Engineer: The target is an anti-sigma factor antagonist from Actinomycetes: MIFRVLSGTSPARPGEVPVVQVTGELDFHNAARLREALVAIHVDSGKGLVLDLSELTYCDSTGITVLIGVHQRAEAAGGRLVLAAMNTELSRTFAMIGLDQIFSTEPSVEGAVERLESAG

The starting binder is an antibody Fv: VH: QVQLVESGGGVVQPGGSLRLSCAASGFTFSHIFMHWVRQVPGKGLEWVAIIAPDGDFKYYADSVQGRFTISRDNSKKTLFLRMNSLRAEDTAVYYCAKTGDQPFYLAYWGQGTLVTVSS VL: DIQMTQSPSTLSASVGDRVTITCRASQGISNDLAWYQQKPGKAPKLLIYKASSLQSGVPSRFSGSGSGTEFTLTITSLQPEDFATYYCQQLNRGFTFGQGTKVEIK

Computed backbone of the complex, before any changes:
């Protein structure tokens, strides 16, 4: 399994920011699974979503394309996406092609949640 | 066998517009970031633009931002560069390019198409 | 902006010579560096990726070294087909080429 929900996506706790952890490899073999999993997670209008990337071990150009698609779907749904805890290699790739100007990123999950809670 | 074939180059006046095409074959076009790179005749290389596989993310060199638009038609396996407000310094051979196995390292290039901007 | 400066701009050499070309980045770029070869009228050919990794199909007489701000391309025994222009390219932030080094027959 390349992902799991860690907090906040259940209607049992309205107002909590959902955190989805992505683990292992994100590439053309498993890209559709992440897309499908994120469809199943409701992002309320005006709420945000945190992708916890701390356990992501590999991400190629197809994996990056999936992350771009997730961002665009979150924006279309009226939600905001924050990427948390990207490793150094993925952060360098984002900077390389200017994705750091498009995505909201935080070095930690805690910081990502705080950003979304403070923005309202 | 990977092939990239540029077309659409020509002579245009300053302030004019031109659209370049790059026909691609021999790989899954819809899975690959595509690039434009240019070279002033007798001079060095300058990266111009990149587009994501689904066409929704684009990034440009500062020298062309706001004037050039990269786009793609995945059903026709074709990459495009629309160039507006052309300047003399845009005179160059324009290459389309793509990566091999290593992301963003340009292992495959077309043979280029010449754009001349002259008054 | 990361600027890339190659030296020398032109280099005269004979077949069999060891040739060294240098590339300097204006700031640290880790190993995010490529080397390309270009012959007149042809598109560039990728030689080296990640500063030191040899692209498939490139002869082993080519090697790359360096990290951070200083990089070298070495040809250990120059062949007739190696007379060309060589470019470095950084990809740490954006994509910037050096101005090129022309290797000419002495």
């Amino acid at each position: 399994m390349i992902f799991r929900v860690l907090s906040g996506t259940s209607p049992a706790r309205p107002g909590e920011v959902p955190v989805v952890q992505v683990t292992g490899e994100l590439d053309f073999h498993n890209a559709a699974r992440l897309r499908e999993a994120l469809v199943a997670i409701h992002v309320d209008s005006g709420k945000g979503l945190v992708l916890d990337l701390s356990e992501l071990t590999y991400c190629d150009s197809t994996g990056i394309t999936v992350l771009i698609g997730v961002h665009q779907r979150a924006e279309a749904a009226g939600g905001r996406l924050v990427l948390a805890a990207m490793n150094t290699e993925l952060s360098r790739t984002f900077a390389m092609i200017g994705l750091d100007q498009i995505f909201s990123t935080e070095p930690s999950v805690e910081g990502a949640v705080e950003r979304l809670e403070s923005a309202g | 066998q990977v092939q990239l074939v540029e077309s659409g180059g020509g002579v245009v006046q300053p302030g004019g517009s031109l659209r370049l095409s790059c026909a691609a074959s021999g790989f899954t076009f819809s899975h690959i970031f595509m690039h434009w790179v240019r070279q002033v005749p007798g001079k060095g290389l300058e990266w111009v633009a990149i587009i994501a596989p689904d066409g929704d993310f684009k990034y440009y060199a500062d020298s062309v931002q706001g004037r050039f638009t990269i786009s793609r038609d995945n059903s026709k396996k074709t990459l495009f560069l629309r160039m507006n407000s052309l300047r003399a310094e845009d005179t160059a051979v324009y290459y389309c390019a793509k990566t091999g196995d290593q992301p963003f390292y340009l292992a495959y290039w077309g043979q280029g198409t010449l754009v001349t901007v002259s008054s | 902006d990361i600027q890339m400066t190659q030296s020398p701009s032109t280099l005269s050499a004979s077949v069999g010579d060891r040739v060294t070309i240098t590339c300097r980045a204006s700031q640290g770029i880790s190993n995010d560096l490529a080397w390309y070869q270009q012959k007149p009228g042809k598109a560039p050919k990728l030689l080296i990726y990640k500063a030191s990794s040899l692209q498939s199909g490139v002869p082993s007489r080519f090697s790359g070294s360096g990290s951070g701000t200083e990089f070298t391309l070495t040809i250990t025994s120059l062949q007739p087909e190696d007379f060309a222009t060589y470019y470095c390219q950084q990809l740490n932030r954006g994509f910037t080429f050096g101005q090129g080094t022309k290797v000419e027959i002495k």

Where do they meet?

Analyst: Every structure here, and every gain, loss or tie, is computed rather than measured. H: and L: mark the binder's heavy and light chains, each numbered sequentially, and target residues have no prefix. The site is mostly helical, with a hydrophobic patch of I64, I68, M96, I97, L99 and I102. The binder covers it with H:F33, H:F57, H:Y59, H:F104, L:L91 and L:F95. Alongside, L:D32 forms a salt bridge with R92, and L:R93 forms another with D100. This Fv is the template until a better design replaces it.

Engineer: What does L:L91V do?

Analyst: Predicted binding is weaker, so the template stays. This CDR-L3 leucine rests against M96. Valine is also hydrophobic but is shorter, and may not reach the methionine. That is an inference, since the edited design has no reliable placement on the target.

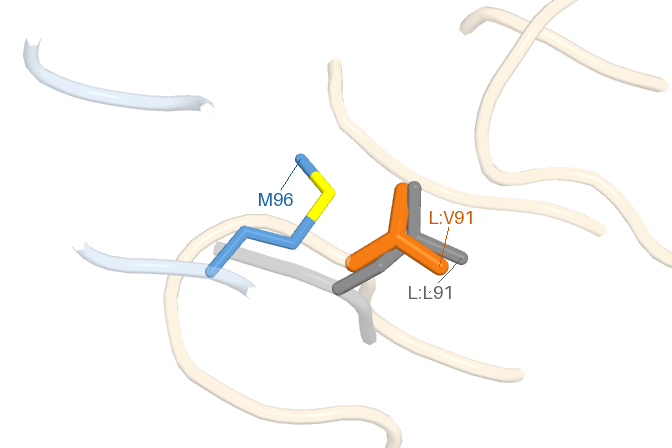
L:L91V laid onto the template's pose, with the old side chain gray, the new one orange and target residue M96 blue. In every panel, a dashed line is a polar contact in that particular model; the text counts only contacts that most of the models share.

Engineer: How about H:P53Y?

Analyst: It makes predicted binding much weaker, and proline is kept. H:P53, in CDR-H2, lies against T65. With tyrosine the complex is too uncertain to read, but a large ring could crowd that helix, and removing proline could loosen the loop.

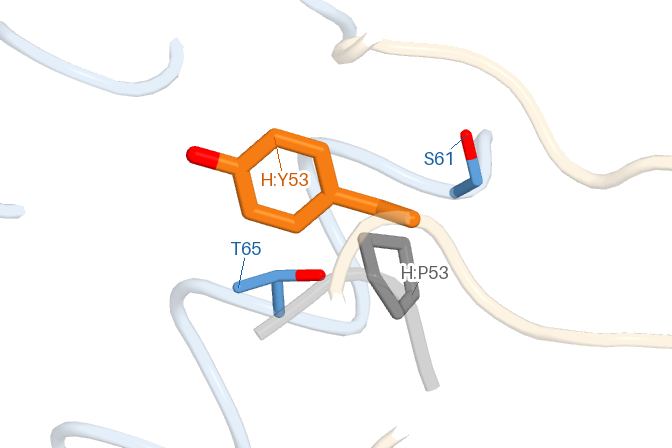
H:P53Y beside target residues S61 and T65.

Engineer: And its neighbour, H:D54G?

Analyst: Predicted binding is stronger, and this design becomes the template. The aspartate sits against T65, whereas glycine only grazes it, and the backbone of H:D56 gains a hydrogen bond to Q72. Glycine allows backbone angles that other residues resist, so it may let CDR-H2 settle against the helix.

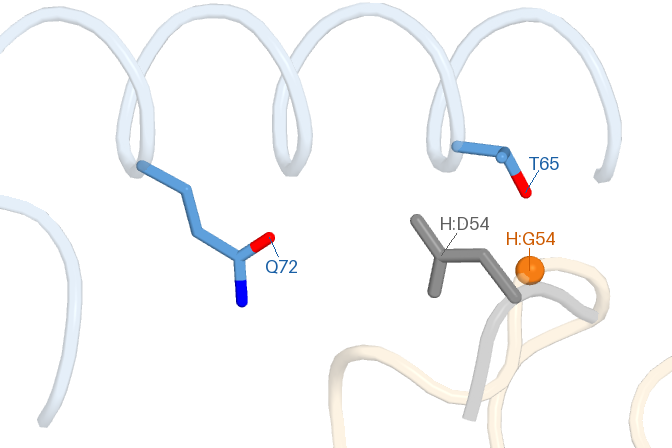
H:D54G with target residues T65 and Q72.

Engineer: What happens with H:F33S?

Analyst: The design is predicted to bind much more weakly and is dropped. In the template, this CDR-H1 phenylalanine spans S61, I64 and I97. No dependable pose emerges with serine, but a small polar side chain would probably leave both isoleucines poorly covered.

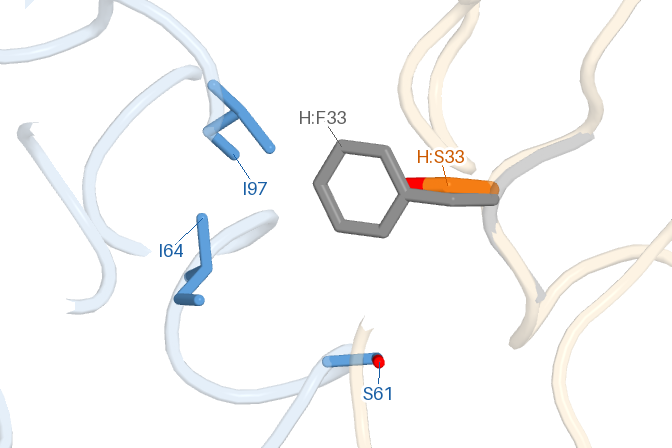
H:F33S overlaid on the template's pose, near target S61, I64 and I97.

Engineer: What about H:D56L?

Analyst: Much weaker predicted binding, so aspartate stays. H:D56 touches I68 and Q72 and hydrogen-bonds to Q72 through its backbone. Leucine might seem a natural partner for I68, yet the design cannot be placed with confidence. Perhaps the short polar aspartate supports the shape of this turn.

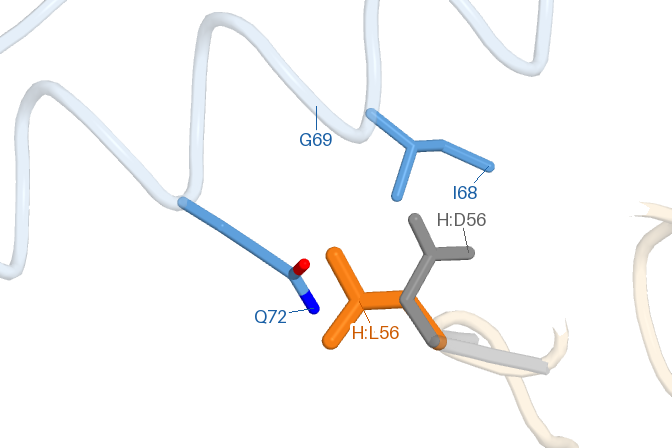
H:D56L superimposed on the template's pose, with target I68, G69 and Q72.

Engineer: How does L:R93I fare?

Analyst: Predicted binding becomes far weaker, and the edit is discarded. The CDR-L3 arginine lies along A95 and pairs with D100. Isoleucine's contacts are uncertain, but it cannot form a salt bridge, which is a likely reason for the loss.

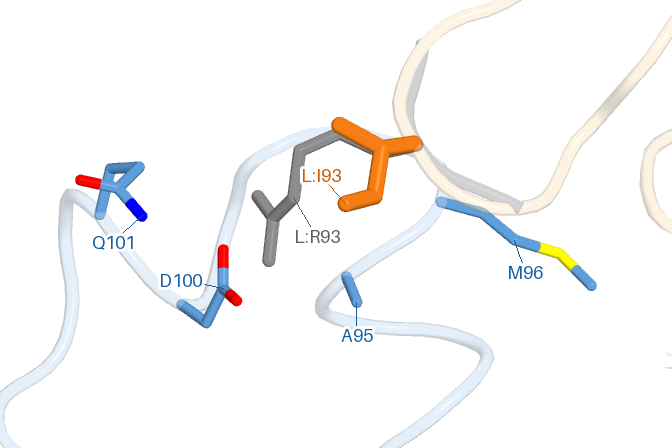
L:R93I laid onto the template's pose, among target A95, M96, D100 and Q101.

Engineer: Back in CDR-H2, what does H:F57I give?

Analyst: Far weaker predicted binding, leaving the template as it is. The phenylalanine nestles among I68, I97, L99 and I102, while the isoleucine design finds no convincing pose. Hydrophobic character alone seems insufficient here, as a branched side chain probably cannot cover the surface that a broad, flat ring does.

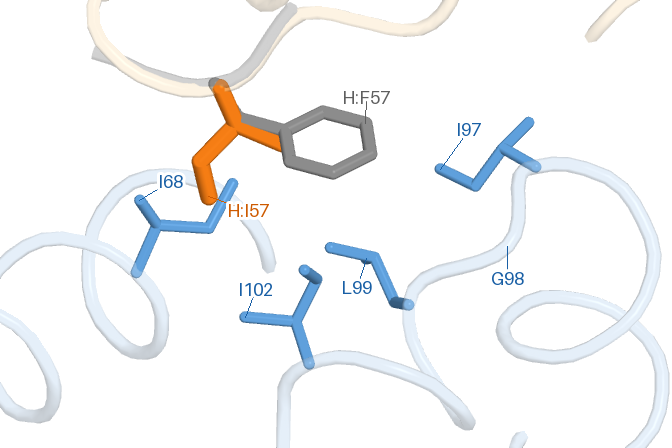
H:F57I overlaid on the template's pose, with target I68, I97, L99 and I102.

Engineer: Suppose H:F57Y and H:D101G come together.

Analyst: The pair gives stronger predicted binding, and both edits enter the template. Tyrosine keeps a ring against I68, I97 and L99 and adds a hydrogen bond to the backbone of I97, though the I102 contact is absent in this model. Position H:101, in CDR-H3, has no consistent target contact as either aspartate or glycine. The new bond is a plausible explanation, but altered loop flexibility or charge could matter too, so neither edit can take the credit alone.

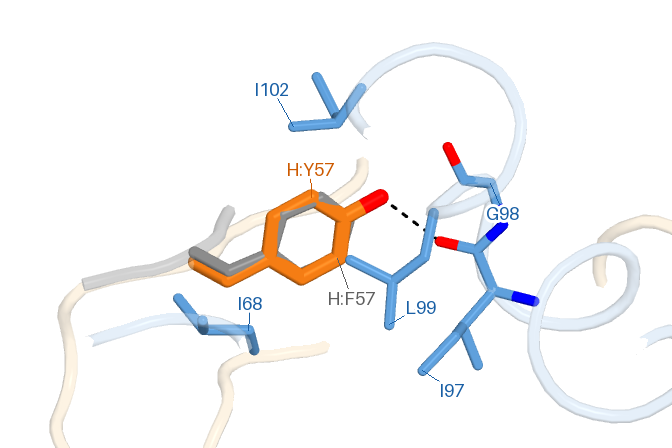
H:F57Y among target residues I68, I97, G98, L99 and I102.

Engineer: And L:S30G combined with L:F95V?

Analyst: Together they make predicted binding much weaker, and neither is kept. L:S30, in CDR-L1, only brushes R92, while L:F95, in CDR-L3, presses on I97. Losing the ring looks the likelier cause, but the edits are not separated and the resulting pose is unreliable.

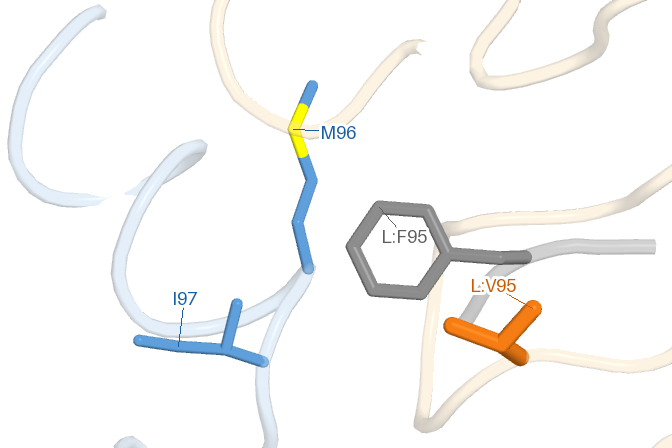
L:F95V beside target residues M96 and I97.

Engineer: What comes of H:D56H?

Analyst: Binding is predicted to be weaker, so the template holds. Aspartate contacts Q72 and makes the backbone hydrogen bond to it. Histidine loses that bond and scarcely reaches Q72, and L:R93 also slips off A95. With both leucine and histidine doing worse, this turn may have trouble accommodating a larger side chain.

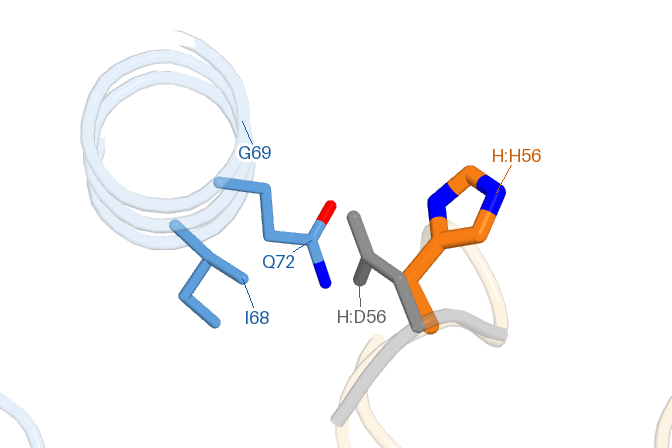
H:D56H near target residues I68, G69 and Q72.

Engineer: In CDR-H3, what does H:T99E do?

Analyst: It yields stronger predicted binding and is carried forward. Threonine has no lasting contact with the target, whereas the longer glutamate hydrogen-bonds to S61, plausibly because its carboxylate can reach across the gap. The surroundings shift as well. H:I50 gains contact with I97, H:F104 with M96, and H:P53 moves from S61 to T65, while L:R93 gives up A95. The benefit may come from both the bond and this repacking.

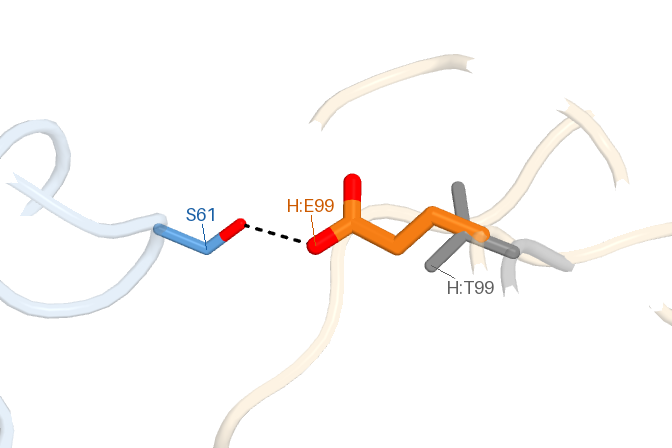
H:T99E with target residue S61.

Engineer: How does L:S30T compare?

Analyst: Predicted binding is about the same, so serine remains. In the current template it rests against R92. Threonine keeps that contact and adds a hydrogen bond, but H:Y59 loses touch with G98. The changes may offset each other, or another bond to an already well-partnered arginine may add little.

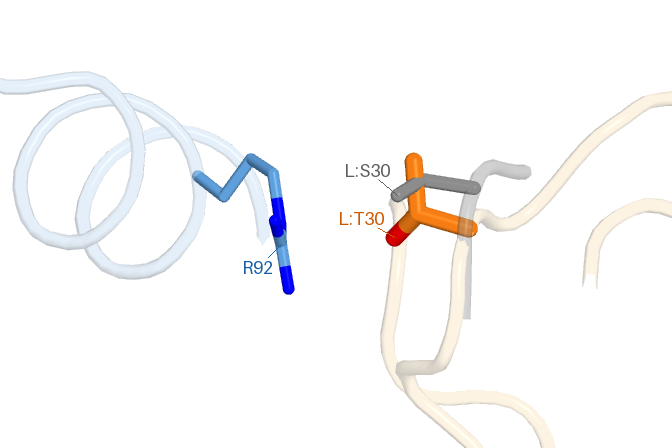
L:S30T beside target residue R92.

Engineer: What about H:Y57D?

Analyst: Predicted binding is far weaker, and tyrosine is retained. Its ring now contacts I68, I97, L99 and I102, and it keeps the hydrogen bond to the I97 backbone. Aspartate gives no trustworthy pose. Presumably it both vacates the patch and brings a charge into hydrophobic surroundings, where shedding water is costly.

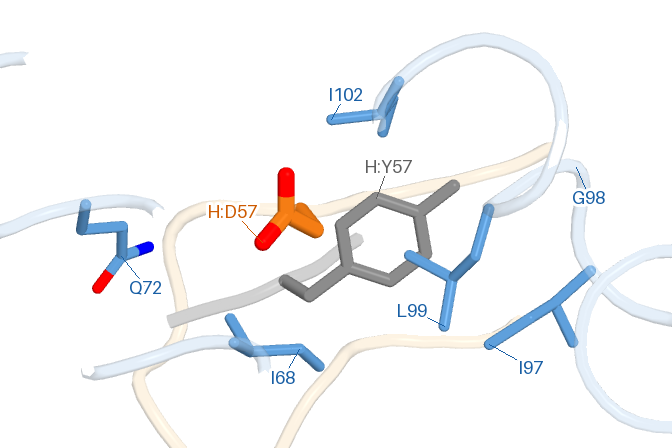
H:Y57D with target residues I68, Q72, I97, L99 and I102.

Engineer: And L:N31L?

Analyst: That leaves predicted binding essentially unchanged, and it is not adopted. The CDR-L1 asparagine hydrogen-bonds to R92, which leucine merely skims. Elsewhere H:P103 picks up T93 and H:Y59 loses G98. The asparagine's bond appears dispensable, possibly because L:D32 is the more important partner for R92.

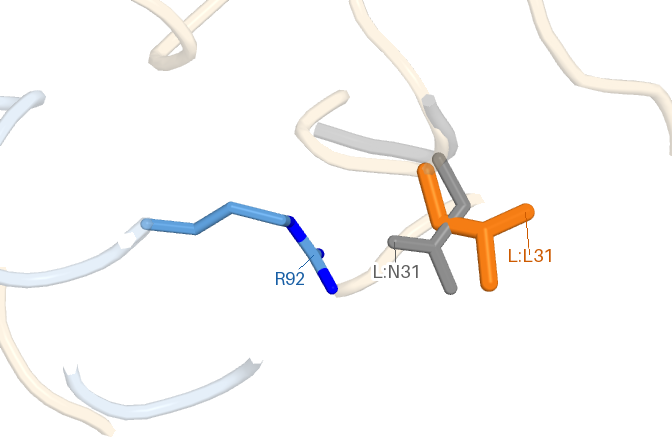
L:N31L near target residue R92.

Engineer: What happens when H:F33Y is paired with H:Y57R?

Analyst: The design has much weaker predicted binding and is set aside. The template's two rings cover S61, I64, I68, I97, L99 and I102 between them, and the edited Fv has no clear position on the target. Arginine would put a charge on the hydrophobic patch, but this design alone cannot divide the blame between the edits.

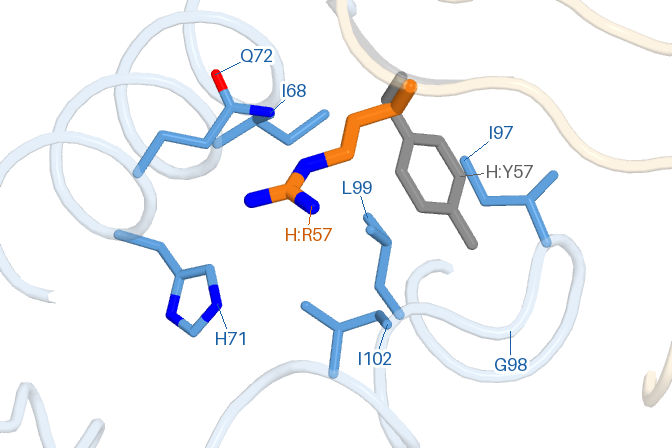
H:Y57R laid onto the template's pose, with target I68, H71, Q72, I97, L99 and I102.

Engineer: Then what does H:F33Y do by itself?

Analyst: Alone, it also makes predicted binding much weaker, so phenylalanine stays. Tyrosine still meets S61 and I97 but loses I64. Packing also disappears between H:I50 and I97, H:P53 and T65, and H:D56 and Q72. The added hydroxyel group may not fit, nudging the heavy chain out of place. Since this edit is enough for a large loss, the paired design says little about arginine at H:57.

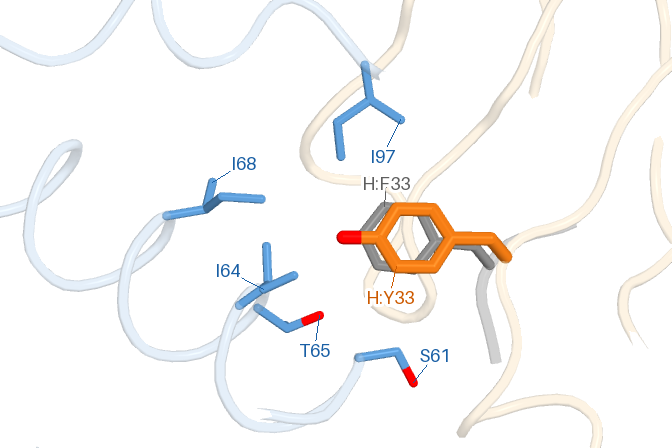
H:F33Y among target residues S61, I64, T65, I68 and I97.

Engineer: How does L:R93F turn out?

Analyst: Far weaker in predicted binding, so the template keeps arginine. The salt bridge to D100 is gone, and phenylalanine makes only glancing contact with A95 and M96. H:P103 gains D60, but H:D56 loses both its packing and its hydrogen bond with Q72, and H:Y59 leaves G98. Together with the isoleucine result, this suggests that hydrophobic bulk cannot replace the charge pair.

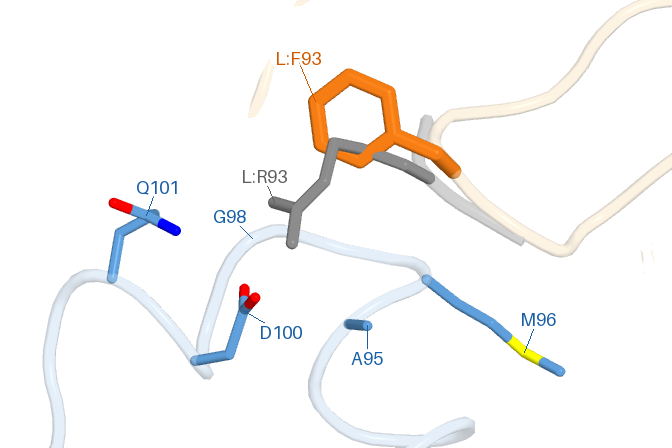
L:R93F with target residues A95, M96, G98, D100 and Q101.

Engineer: Which design is best overall?

Analyst: The template carrying H:D54G, H:F57Y, H:T99E and H:D101G, with its light chain unchanged. Its predicted binding is much stronger than the starting Fv's, and confidence in the modelled interface is moderate. Its sequence is: VH: QVQLVESGGGVVQPGGSLRLSCAASGFTFSHIFMHWVRQVPGKGLEWVAIIAPGGDYKYYADSVQGRFTISRDNSKKTLFLRMNSLRAEDTAVYYCAKEGGQPFYLAYWGQGTLVTVSS VL: DIQMTQSPSTLSASVGDRVTITCRASQGISNDLAWYQQKPGKAPKLLIYKASSLQSGVPSRFSGSGSGTEFTLTITSLQPEDFATYYCQQLNRGFTFGQGTKVEIK

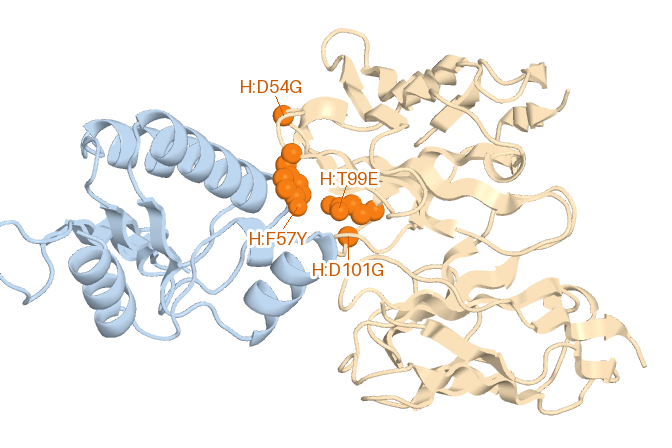
The whole final complex, with the target pale blue, the binder pale orange and side chains that differ from the start as orange spheres.

Engineer: So what does this target want from a binder?

Analyst: The predictions favor well-fitted aromatic rings over the patch around I97. That means phenylalanine at H:33, against I64 and I97, and a ring at H:57, where tyrosine can also bond to the target's backbone. They support leucine at L:91 against M96 and, less certainly, phenylalanine at L:95. H:Y59 and H:F104 add to this cover, though no edit tests them.

Around the patch, they favor polar side chains with enough reach, namely arginine at L:93 for D100 and glutamate at H:99 for S61. CDR-H2 does best with proline at H:53, glycine at H:54 and aspartate at H:56, whose backbone meets Q72. L:30 and L:31, beside R92, appear more tolerant.

They argue against shrinking the central hydrophobic side chains, adding a hydroxyl at H:33, putting aspartate at H:57, enlarging H:53 or H:56, and trading the D100 salt bridge for a hydrophobic residue.